# Nanobody replacements against a Bacillaceae sporulation protein

The target is a sporulation protein from Bacillaceae, and the sequence shown may be one domain of it.

Target sequence: MMLKDYLTKMKIGLPKTMVHLDRDVYVAGSVINGTIEIKGGLIKNKIKRYDIDLISTDTHDSIEETLNSHSVFCSLECCPNQTGKISFLLNVPDDIQHISNDFFNYSLSINIDFGNANNITQNVPILIDRH

The binding site lies almost entirely on beta strands, which present a mixture of charged, polar and hydrophobic side chains. The binder is a nanobody of 122 residues, with three variable loops called CDR1, CDR2 and CDR3.

Starting binder sequence: AVQLQASGGGFVQPGGSLRLSCAASGFTIRYKLMNWFRQAPGKEREFVSEISGSDDNTYYADSVKGRFTISRDNSKNTVYLQMNSLRAEDTATYYCAKRQASRSGGERYRYWGQGTQVTVSS

Folding the sequences together gives this model.
């Protein structure tokens, strides 16, 4: 068993994330401006890619749809006892067509991929008004 | 119903070019993360290329970098793979796929197109 597989199974020592957004509420056509703060874990990790997905969730059947994605392929080091920051911009589509907010919830799904099935995901609820 | 229809494959000599198309129906590709994969006989399916949703960032497997270009045309709801400088090892069935997020990090690729065959032979 590789050490990586052991750590992944127990999820011990993976980096931790905190997401900060510039607004509490967005509108169609606006831009989400955010920062991902990444605290290094027990061992050195290399970030292979990260994704910021804008997700709508239908409240009746829990089906998710990705409305927009920002993906970056990279080679960023994430060292123990260090904190890094990633800034991002993500457009809210200007053609969102929903009948009622009672039927949909919105969120950002942040995924950071270290390779070999090691990843962390954080979901951040957001509000999108029709205007 | 969600469908992805890949086309544009064929027979080509080494060094030749082909352009594959993936027409989507049942959803719009605008802002979606879209992919190409390939599978040669007796081999596992392998990643070829990816195009990001809003900024059209692209990523390629090392074996195709510099030779293949992924693109999209939102008005035609179609993703393309331009393949140049083709080699015998590029012979495979090529599939397009739509990436899908899930709450628990489940199946990343839920929707697959029918493939199109590319054969590179002298």
């Amino acid at each position: 068993m590789m050490l990586k597989d052991y750590l992944t199974k127990m999820k011990i020592g993976l980096p931790k994330t905190m997401v900060h957004l510039d607004r509490d509420v967005y509108v169609a056509g606006s831009v989400i401006n955010g920062t991902i703060e990444i605290k290094g874990g027990l061992i050195k990790n290399k970030i292979k890619r990260y994704d910021i997905d804008l997700i709508s969730t239908d409240t009746h059947d829990s089906i998710e749809e990705t409305l927009n994605s920002h993906s970056v392929f990279c080679s960023l080091e994430c060292c123990p006892n260090q904190t890094g920051k990633i800034s991002f911009l993500l457009n809210v589509p200007d053609d969102i067509q929903h009948i009622s907010n009672d039927f949909f919830n919105y969120s950002l799904s942040i995924n950071i991929d270290f390779g070999n099935a090691n990843n962390i995901t954080q979901n951040v609820p957001i509000l999108i008004d029709r205007h | 119903a969600v469908q992805l229809q890949a086309s544009g494959g064929g027979f080509v000599q080494p060094g030749g070019s082909l352009r594959l198309s993936c027409a989507a129906s049942g959803f719009t590709i605008r802002y979606k993360l879209m992919n190409w994969f390939r599978q040669a006989p007796g081999k596992e399916r392998e990643f070829v290329s990816e195009i990001s949703g809003s900024d059209d960032n692209t990523y390629y497997a090392d074996s195709v970098k510099g030779r293949f270009t992924i693109s999209r045309d939102n008005s035609k709801n179609t993703v393309y793979l331009q393949m140049n400088s083709l080699r015998a090892e590029d012979t495979a069935t090529y599939y397009c796929a739509k990436r899908q997020a899930s709450r628990s990090g489940g199946e990343r690729y839920r929707y697959w197109g029918q493939g199109t065959q590319v054969t590179v032979s002298s």

All structures and binding changes here are computed predictions, and none is confirmed by measurement. Residues are numbered sequentially along each chain, with no antibody numbering scheme. Each step makes one replacement in the binder and compares it with the baseline, the best design so far.

## Step 1: S54F

Q: Could you help me check whether the S54F version is predicted to be a better binder than the baseline?

A: No, it is predicted to be a poorer binder. In CDR2, the binder's S54 hydrogen bonds to target N68 and pairs backbone to backbone with target S69. With phenylalanine, the binder has no reliable placement on the target. The ring lacks serine's hydroxyl and is probably too bulky where the backbones meet, so serine stays.

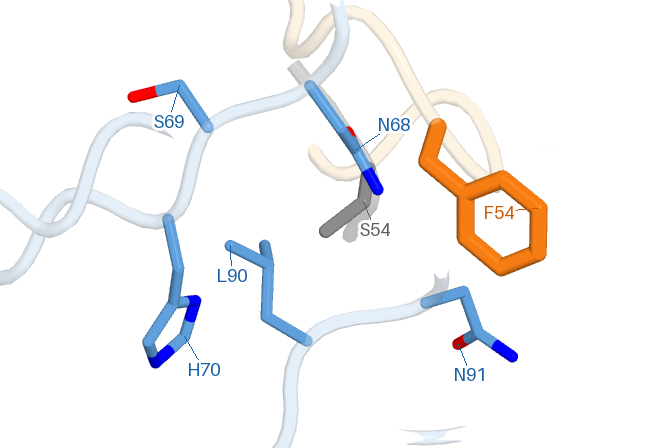
S54F is shown with target N68, S69, H70, L90 and N91, with the old side chain gray, the new one orange and target residues blue. Here and below, any dashes link polar atoms that lie close in one sampled model; the text follows the consensus of the predictions, so the two can differ.

## Step 2: Y31R

Q: What consequence does Y31R have for binding to the target?

A: Predicted binding becomes weaker. The binder's Y31, in CDR1, rests against target N68 and P93 while its backbone hydrogen bonds to that of target S69. The arginine variant yields no trustworthy complex. A flexible, charged chain is plausibly a poor substitute for an aromatic face against proline, and the baseline keeps tyrosine.

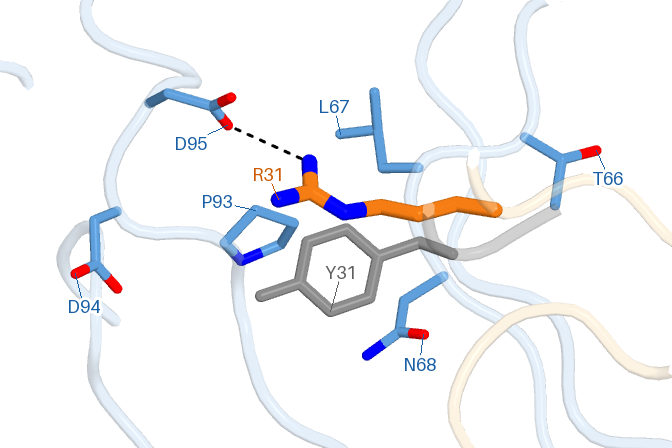
Y31R is shown near target N68, P93, D94 and D95.

## Step 3: Y31I

Q: Is the Y31I variant predicted to be the better binder here?

A: No, it is predicted to be worse and is set aside. Isoleucine is hydrophobic, but it is shorter than tyrosine and branches near the backbone. Its contacts cannot be assigned with confidence, though the result suggests that hydrophobicity alone does not reproduce the ring's fit against target N68 and P93.

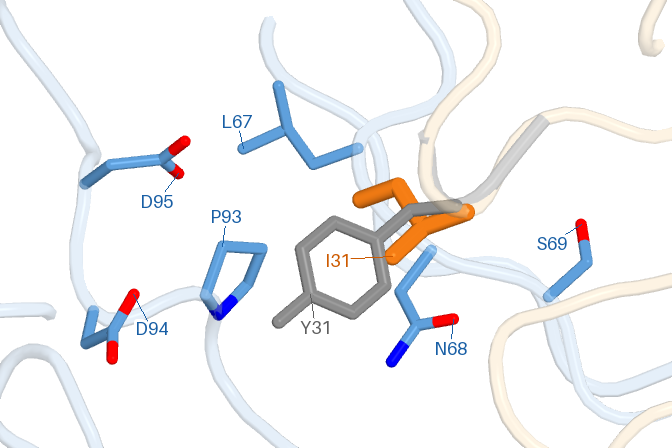
Y31I is laid onto the earlier design's pose, near target N68, S69 and P93.

## Step 4: D55G

Q: Is the D55G variant expected to bind less well than the baseline?

A: Yes, weaker binding is predicted. The binder's D55, in CDR2, hydrogen bonds to target H70, whereas the glycine variant has no dependable binding position. Glycine removes the carboxylate and frees the backbone, and either change could unsettle the loop. Aspartate remains.

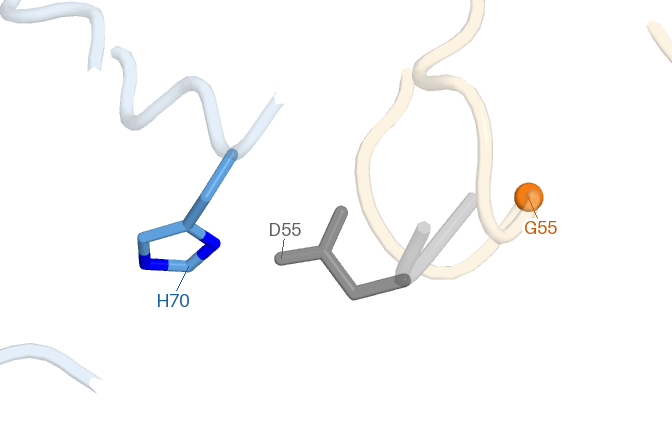
D55G is laid onto the earlier design's pose, beside target H70.

## Step 5: D55R

Q: Would you keep the D55R variant or drop it?

A: Drop it; predicted binding suffers. Aspartate can accept a hydrogen bond from target H70, while arginine is a much longer donor of opposite charge. How this variant would sit is uncertain. Together with the glycine result, it suggests that a short acceptor suits this position.

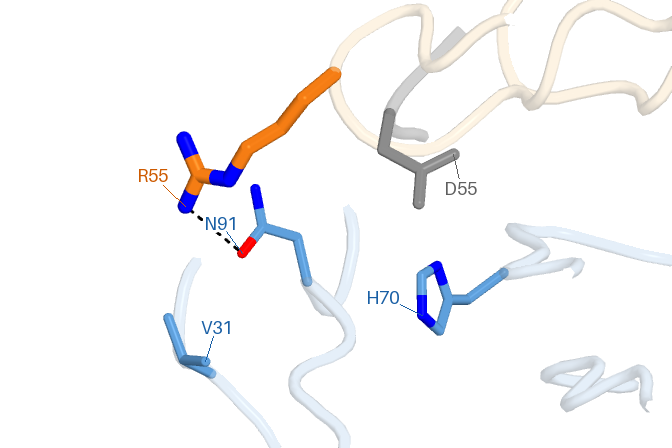
D55R is shown with target V31, H70 and N91.

## Step 6: S52I

Q: Could you check whether the S52I version is predicted to bind better than the baseline?

A: No, it is computed to be a poorer binder. The binder's S52, in CDR2, hydrogen bonds to the backbone of target S71. An isoleucine side chain cannot make that bond and may crowd the strand, although no reliable complex is available to show it. Serine is retained.

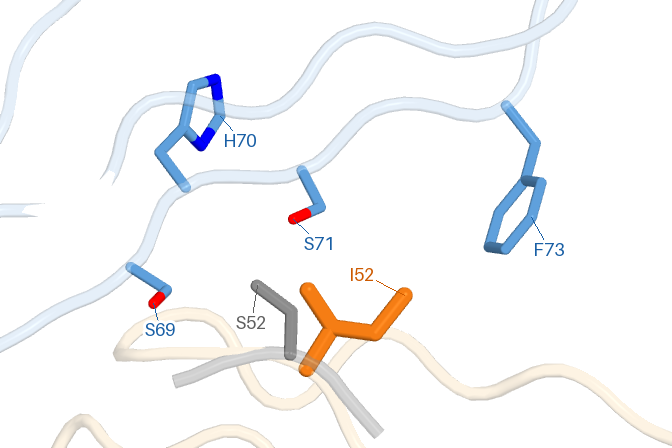
S52I is shown with target S69, H70, S71 and F73.

## Step 7: Y31H

Q: What does Y31H do to binding?

A: Binding is predicted to weaken, so tyrosine stays. Histidine offers a flat ring, but a smaller and more polar one, and the variant's placement is unresolved. Since arginine and isoleucine also fall short, the surface at target N68 and P93 seems to prefer a large aromatic side chain.

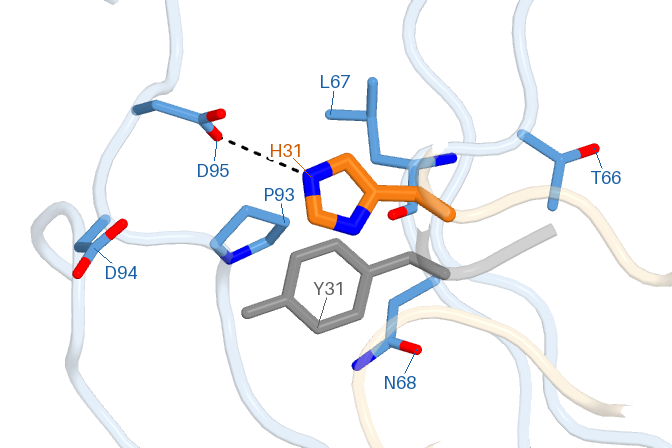
Y31H is shown near target L67, N68, P93 and D94.

## Step 8: G53S

Q: Is G53S predicted to give the better binder?

A: No, it is predicted to be worse. The binder's G53, in CDR2, forms a backbone hydrogen bond with the backbone of target S69, and the serine variant cannot be positioned with confidence. Glycine allows close approach and unusual backbone angles, so even a small side chain may disturb this pairing. The baseline is unchanged.

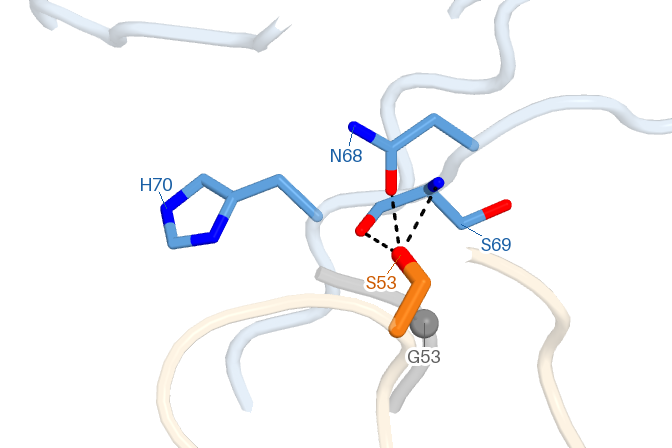
G53S is shown with target N68, S69 and H70.

## Step 9: E107S

Q: Would E107S be expected to bind less well than the baseline?

A: No; better binding is predicted, and this variant becomes the baseline. Neither glutamate nor serine at this CDR3 position makes a lasting contact with the target. The gains lie elsewhere in the loop: binder Q100 hydrogen bonds to target T66, and the backbones of binder A101 and S102 bond to target T66 and S109, respectively. The effect appears indirect. Losing a negative charge may help CDR3 settle against an acidic part of the target.

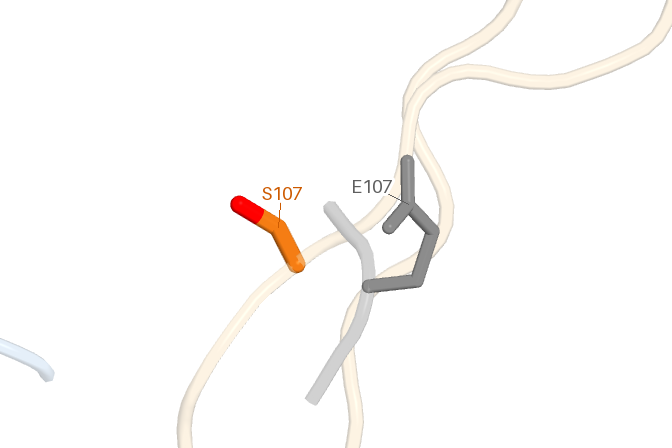
E107S is shown with the old binder laid onto the new pose and no target residue close enough to draw.

## Step 10: S52A

Q: Would you keep S52A or drop it?

A: Drop it; modelled binding suffers. In this baseline, binder S52 only grazes target S69, H70 and S71, and alanine holds no consistent contact. So small a difference explains little by itself. With isoleucine also losing, however, the position seems to favor a side chain that is both small and polar.

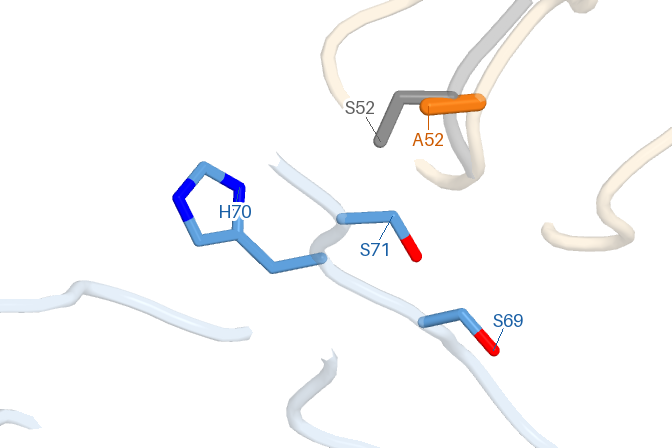
S52A is shown with target S69, H70 and S71.

## Step 11: R103G

Q: Can you tell me whether the R103G version is computed to be a better binder than the baseline?

A: No, it is predicted to be poorer, and arginine stays. The binder's R103, in CDR3, lies against target I55, E64 and N123 and hydrogen bonds to target T57. It also holds target E64 through a salt bridge and a backbone hydrogen bond. Glycine merely brushes target T121. Binder A101 gains packing against target I55, while binder Q100 loses its bond to target T66. The rearrangement apparently cannot replace arginine's reach and charge.

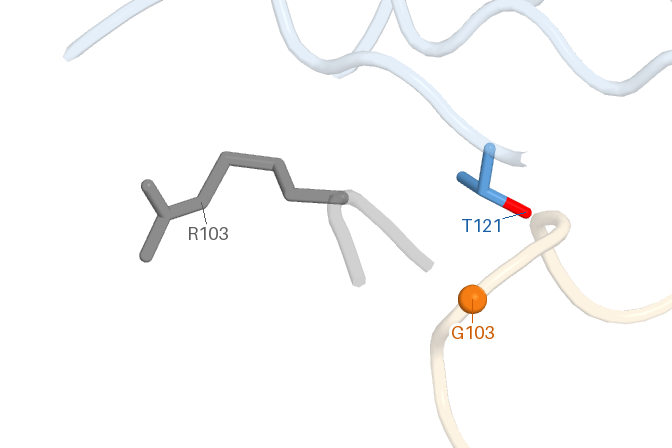
R103G is shown near target T121, with the old binder laid onto the new pose.

## Step 12: R99Q

Q: What consequence does R99Q have for binding?

A: Predicted binding becomes much weaker. The binder's R99, in CDR3, packs against target D51 and forms salt bridges with target D51 and D53, despite lying near the positive target R49. The glutamine variant gives no credible bound arrangement. A neutral side chain would remove that repulsion, but the attraction to the aspartates seems to matter far more. Arginine is kept.

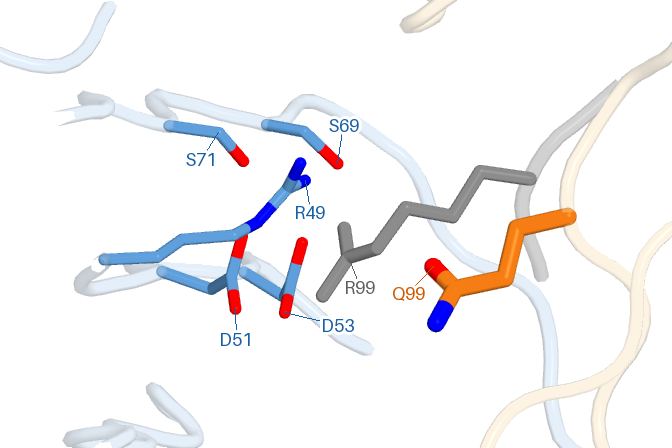
R99Q is laid onto the earlier design's pose, near target R49, D51 and D53.

## Step 13: S102K

Q: Is the S102K variant predicted to be the better binder?

A: No, it is predicted to be far worse and is discarded. The binder's S102, in CDR3, hydrogen bonds to target E64 and, through its backbone, to target S109. Lysine might seem a natural partner for glutamate, yet the variant cannot be reliably placed. Its long chain probably does not fit where serine tucks against the strands.

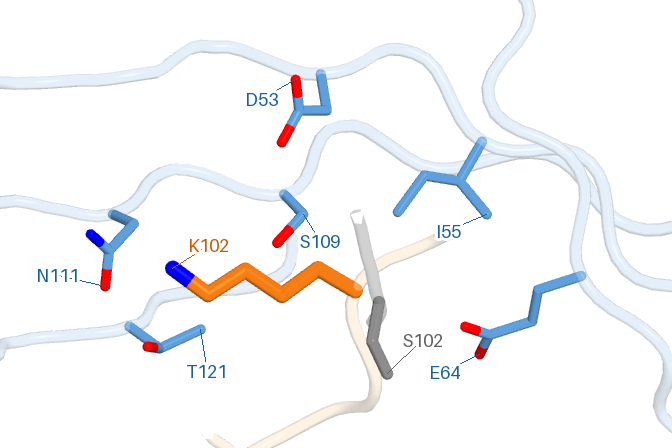
S102K is shown near target D53, I55, E64, S109 and N111.

## Step 14: L33V

Q: Is L33V predicted to bind less well than the baseline?

A: No; much better binding is expected. The binder's L33, in CDR1, presses against target S69, whereas the shorter valine only skims target S69 and S71. Binder S54 gains a hydrogen bond to target H70, and binder R99 and S102 gain packing against target R49 and N111, respectively. In exchange, binder R99 loses its packing against target D51 and its salt bridge with target D53, and binder Q100 loses its bond to target T66.

These trades do not clearly explain so large a gain, but less bulk may let the loops seat more comfortably. L33V joins E107S in the baseline.

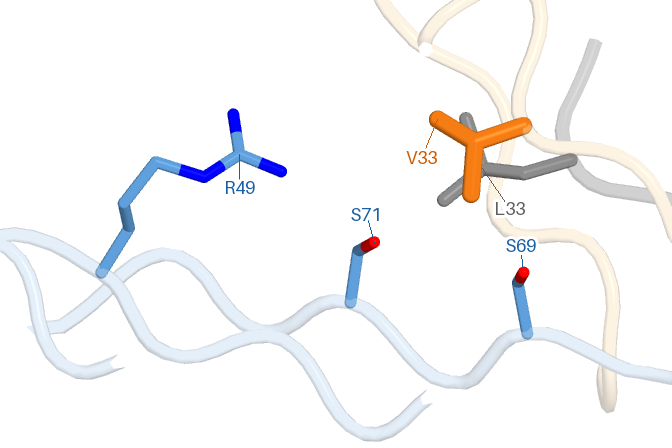
L33V is shown with target R49, S69 and S71.

## Step 15: V33A

Q: Would you keep the V33A variant or drop it?

A: Keep it; predicted binding improves. Like valine, alanine makes only glancing contact with target S69 and S71. Binder S52 and Y59 now pack against target S71, and binder R99 shifts its packing from target R49 back to D51. Binder S102 loses its packing against target N111, and binder R103 loses a hydrogen bond to target S107. The trend from leucine through valine to alanine suggests that a small residue leaves room for its neighbors to engage. The baseline now carries A33 and S107.

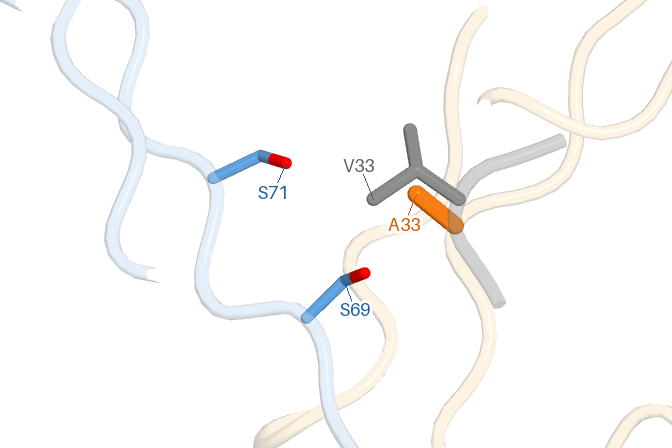
V33A is shown with target S69 and S71.

## Step 16: Q100G

Q: Could you help me decide whether Q100G is expected to make a better binder than the baseline?

A: No, it is predicted to make a far poorer one. The binder's Q100, in CDR3, now hydrogen bonds to the backbone of target E64, while glycine scarcely reaches target T66. Binder S52 and A101 lose their packing against target S71 and D53, respectively, and binder S102 loses its bond to target E64. Binder R99 gains a bond to target S69 and binder R103 gains packing against target S109, apparently without compensating. Glutamine may brace the loop, and it stays.

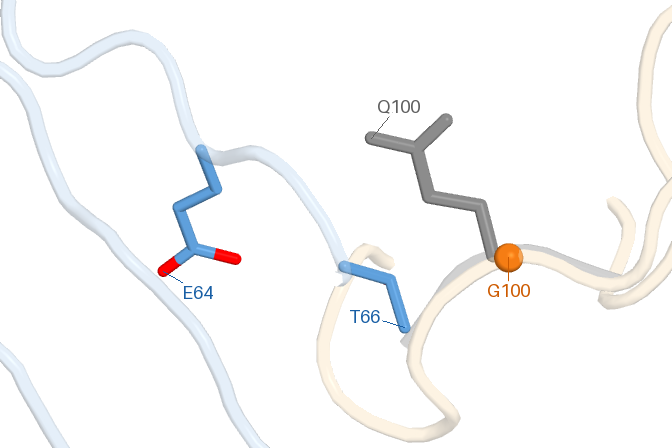
Q100G is shown with target E64 and T66.

## Step 17: R99Y

Q: How does R99Y affect binding to the target?

A: Computed binding becomes much weaker. Here binder R99 forms salt bridges with target D51 and D53 and hydrogen bonds to target S71. Tyrosine instead rests against target R49 and hydrogen bonds to it. Binder K32 gains packing against target T66, while binder S52 loses it against target S71. As with glutamine, the likely cost is leaving the aspartates without this positive partner, so arginine remains.

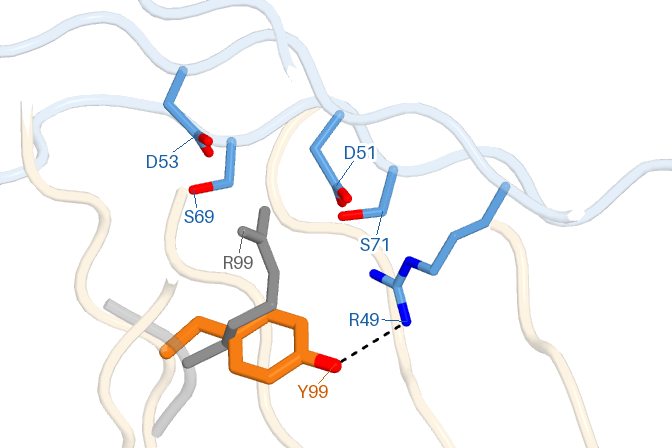
R99Y is shown with target R49, D51, D53, S69 and S71.

## Step 18: Y59F

Q: Is Y59F predicted to be the better binder here?

A: No, it is predicted to be far worse. The binder's Y59, in CDR2, lies across target S71, V72 and F73 and hydrogen bonds to the backbone of target S71. Phenylalanine keeps the packing but lacks the hydroxyl for that bond. Binder N57 picks up a bond to the same backbone, but binder E50 loses its bond to target S71 and its packing against target F73, and binder S52 no longer packs against target S71. The hydroxyl seems to organize this whole patch, and tyrosine is kept.

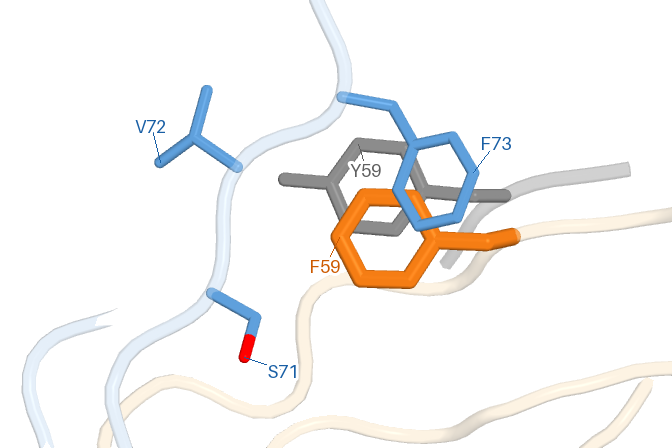
Y59F is shown with target S71, V72 and F73.

## L33A/E107S and what the target wants

The best design overall is L33A/E107S, which is predicted to bind far better than the start and has a confidently modelled interface.

Final binder sequence: AVQLQASGGGFVQPGGSLRLSCAASGFTIRYKAMNWFRQAPGKEREFVSEISGSDDNTYYADSVKGRFTISRDNSKNTVYLQMNSLRAEDTATYYCAKRQASRSGGSRYRYWGQGTQVTVSS

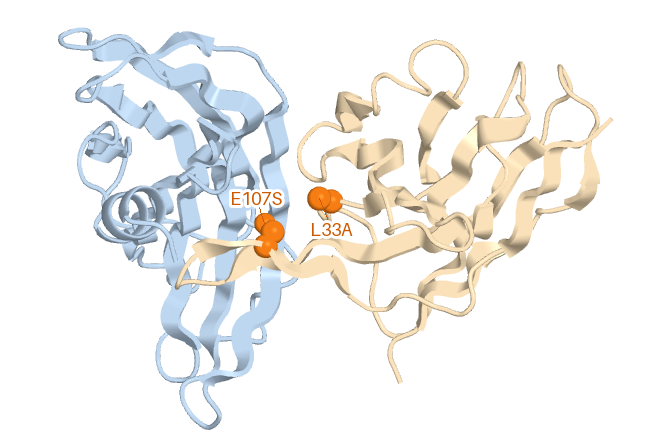
The whole final complex is shown with the target pale blue, the binder pale orange and the L33A/E107S side chains as orange spheres.

The predictions favor a binder that fits closely along the target strand from N68 to F73. The backbones of binder Y31, G53 and S54 pair with target S69, and the preferred residues nearby are small: alanine at binder position 33, serine at 52 and 54, and glycine at 53. Tyrosine is favored at binder position 31, apparently for its broad ring, and at 59, where the hydroxyl matters. Aspartate is preferred at binder position 55, although it is not among the final contacts. Binder F47 and E50 also cover target F73, and E50 pairs with target R49, but neither position is varied here.

In CDR3, the predictions favor arginine at 99 for target D51 and D53, and at 103 for target E64. Between them, binder Q100 and the compact S102 supply hydrogen bonds, while serine does better than glutamate at 107 without a steady contact of its own. The predictions argue against adding bulk where the chains approach closely, removing either arginine's charge, or trading a hydrogen-bonding side chain for glycine.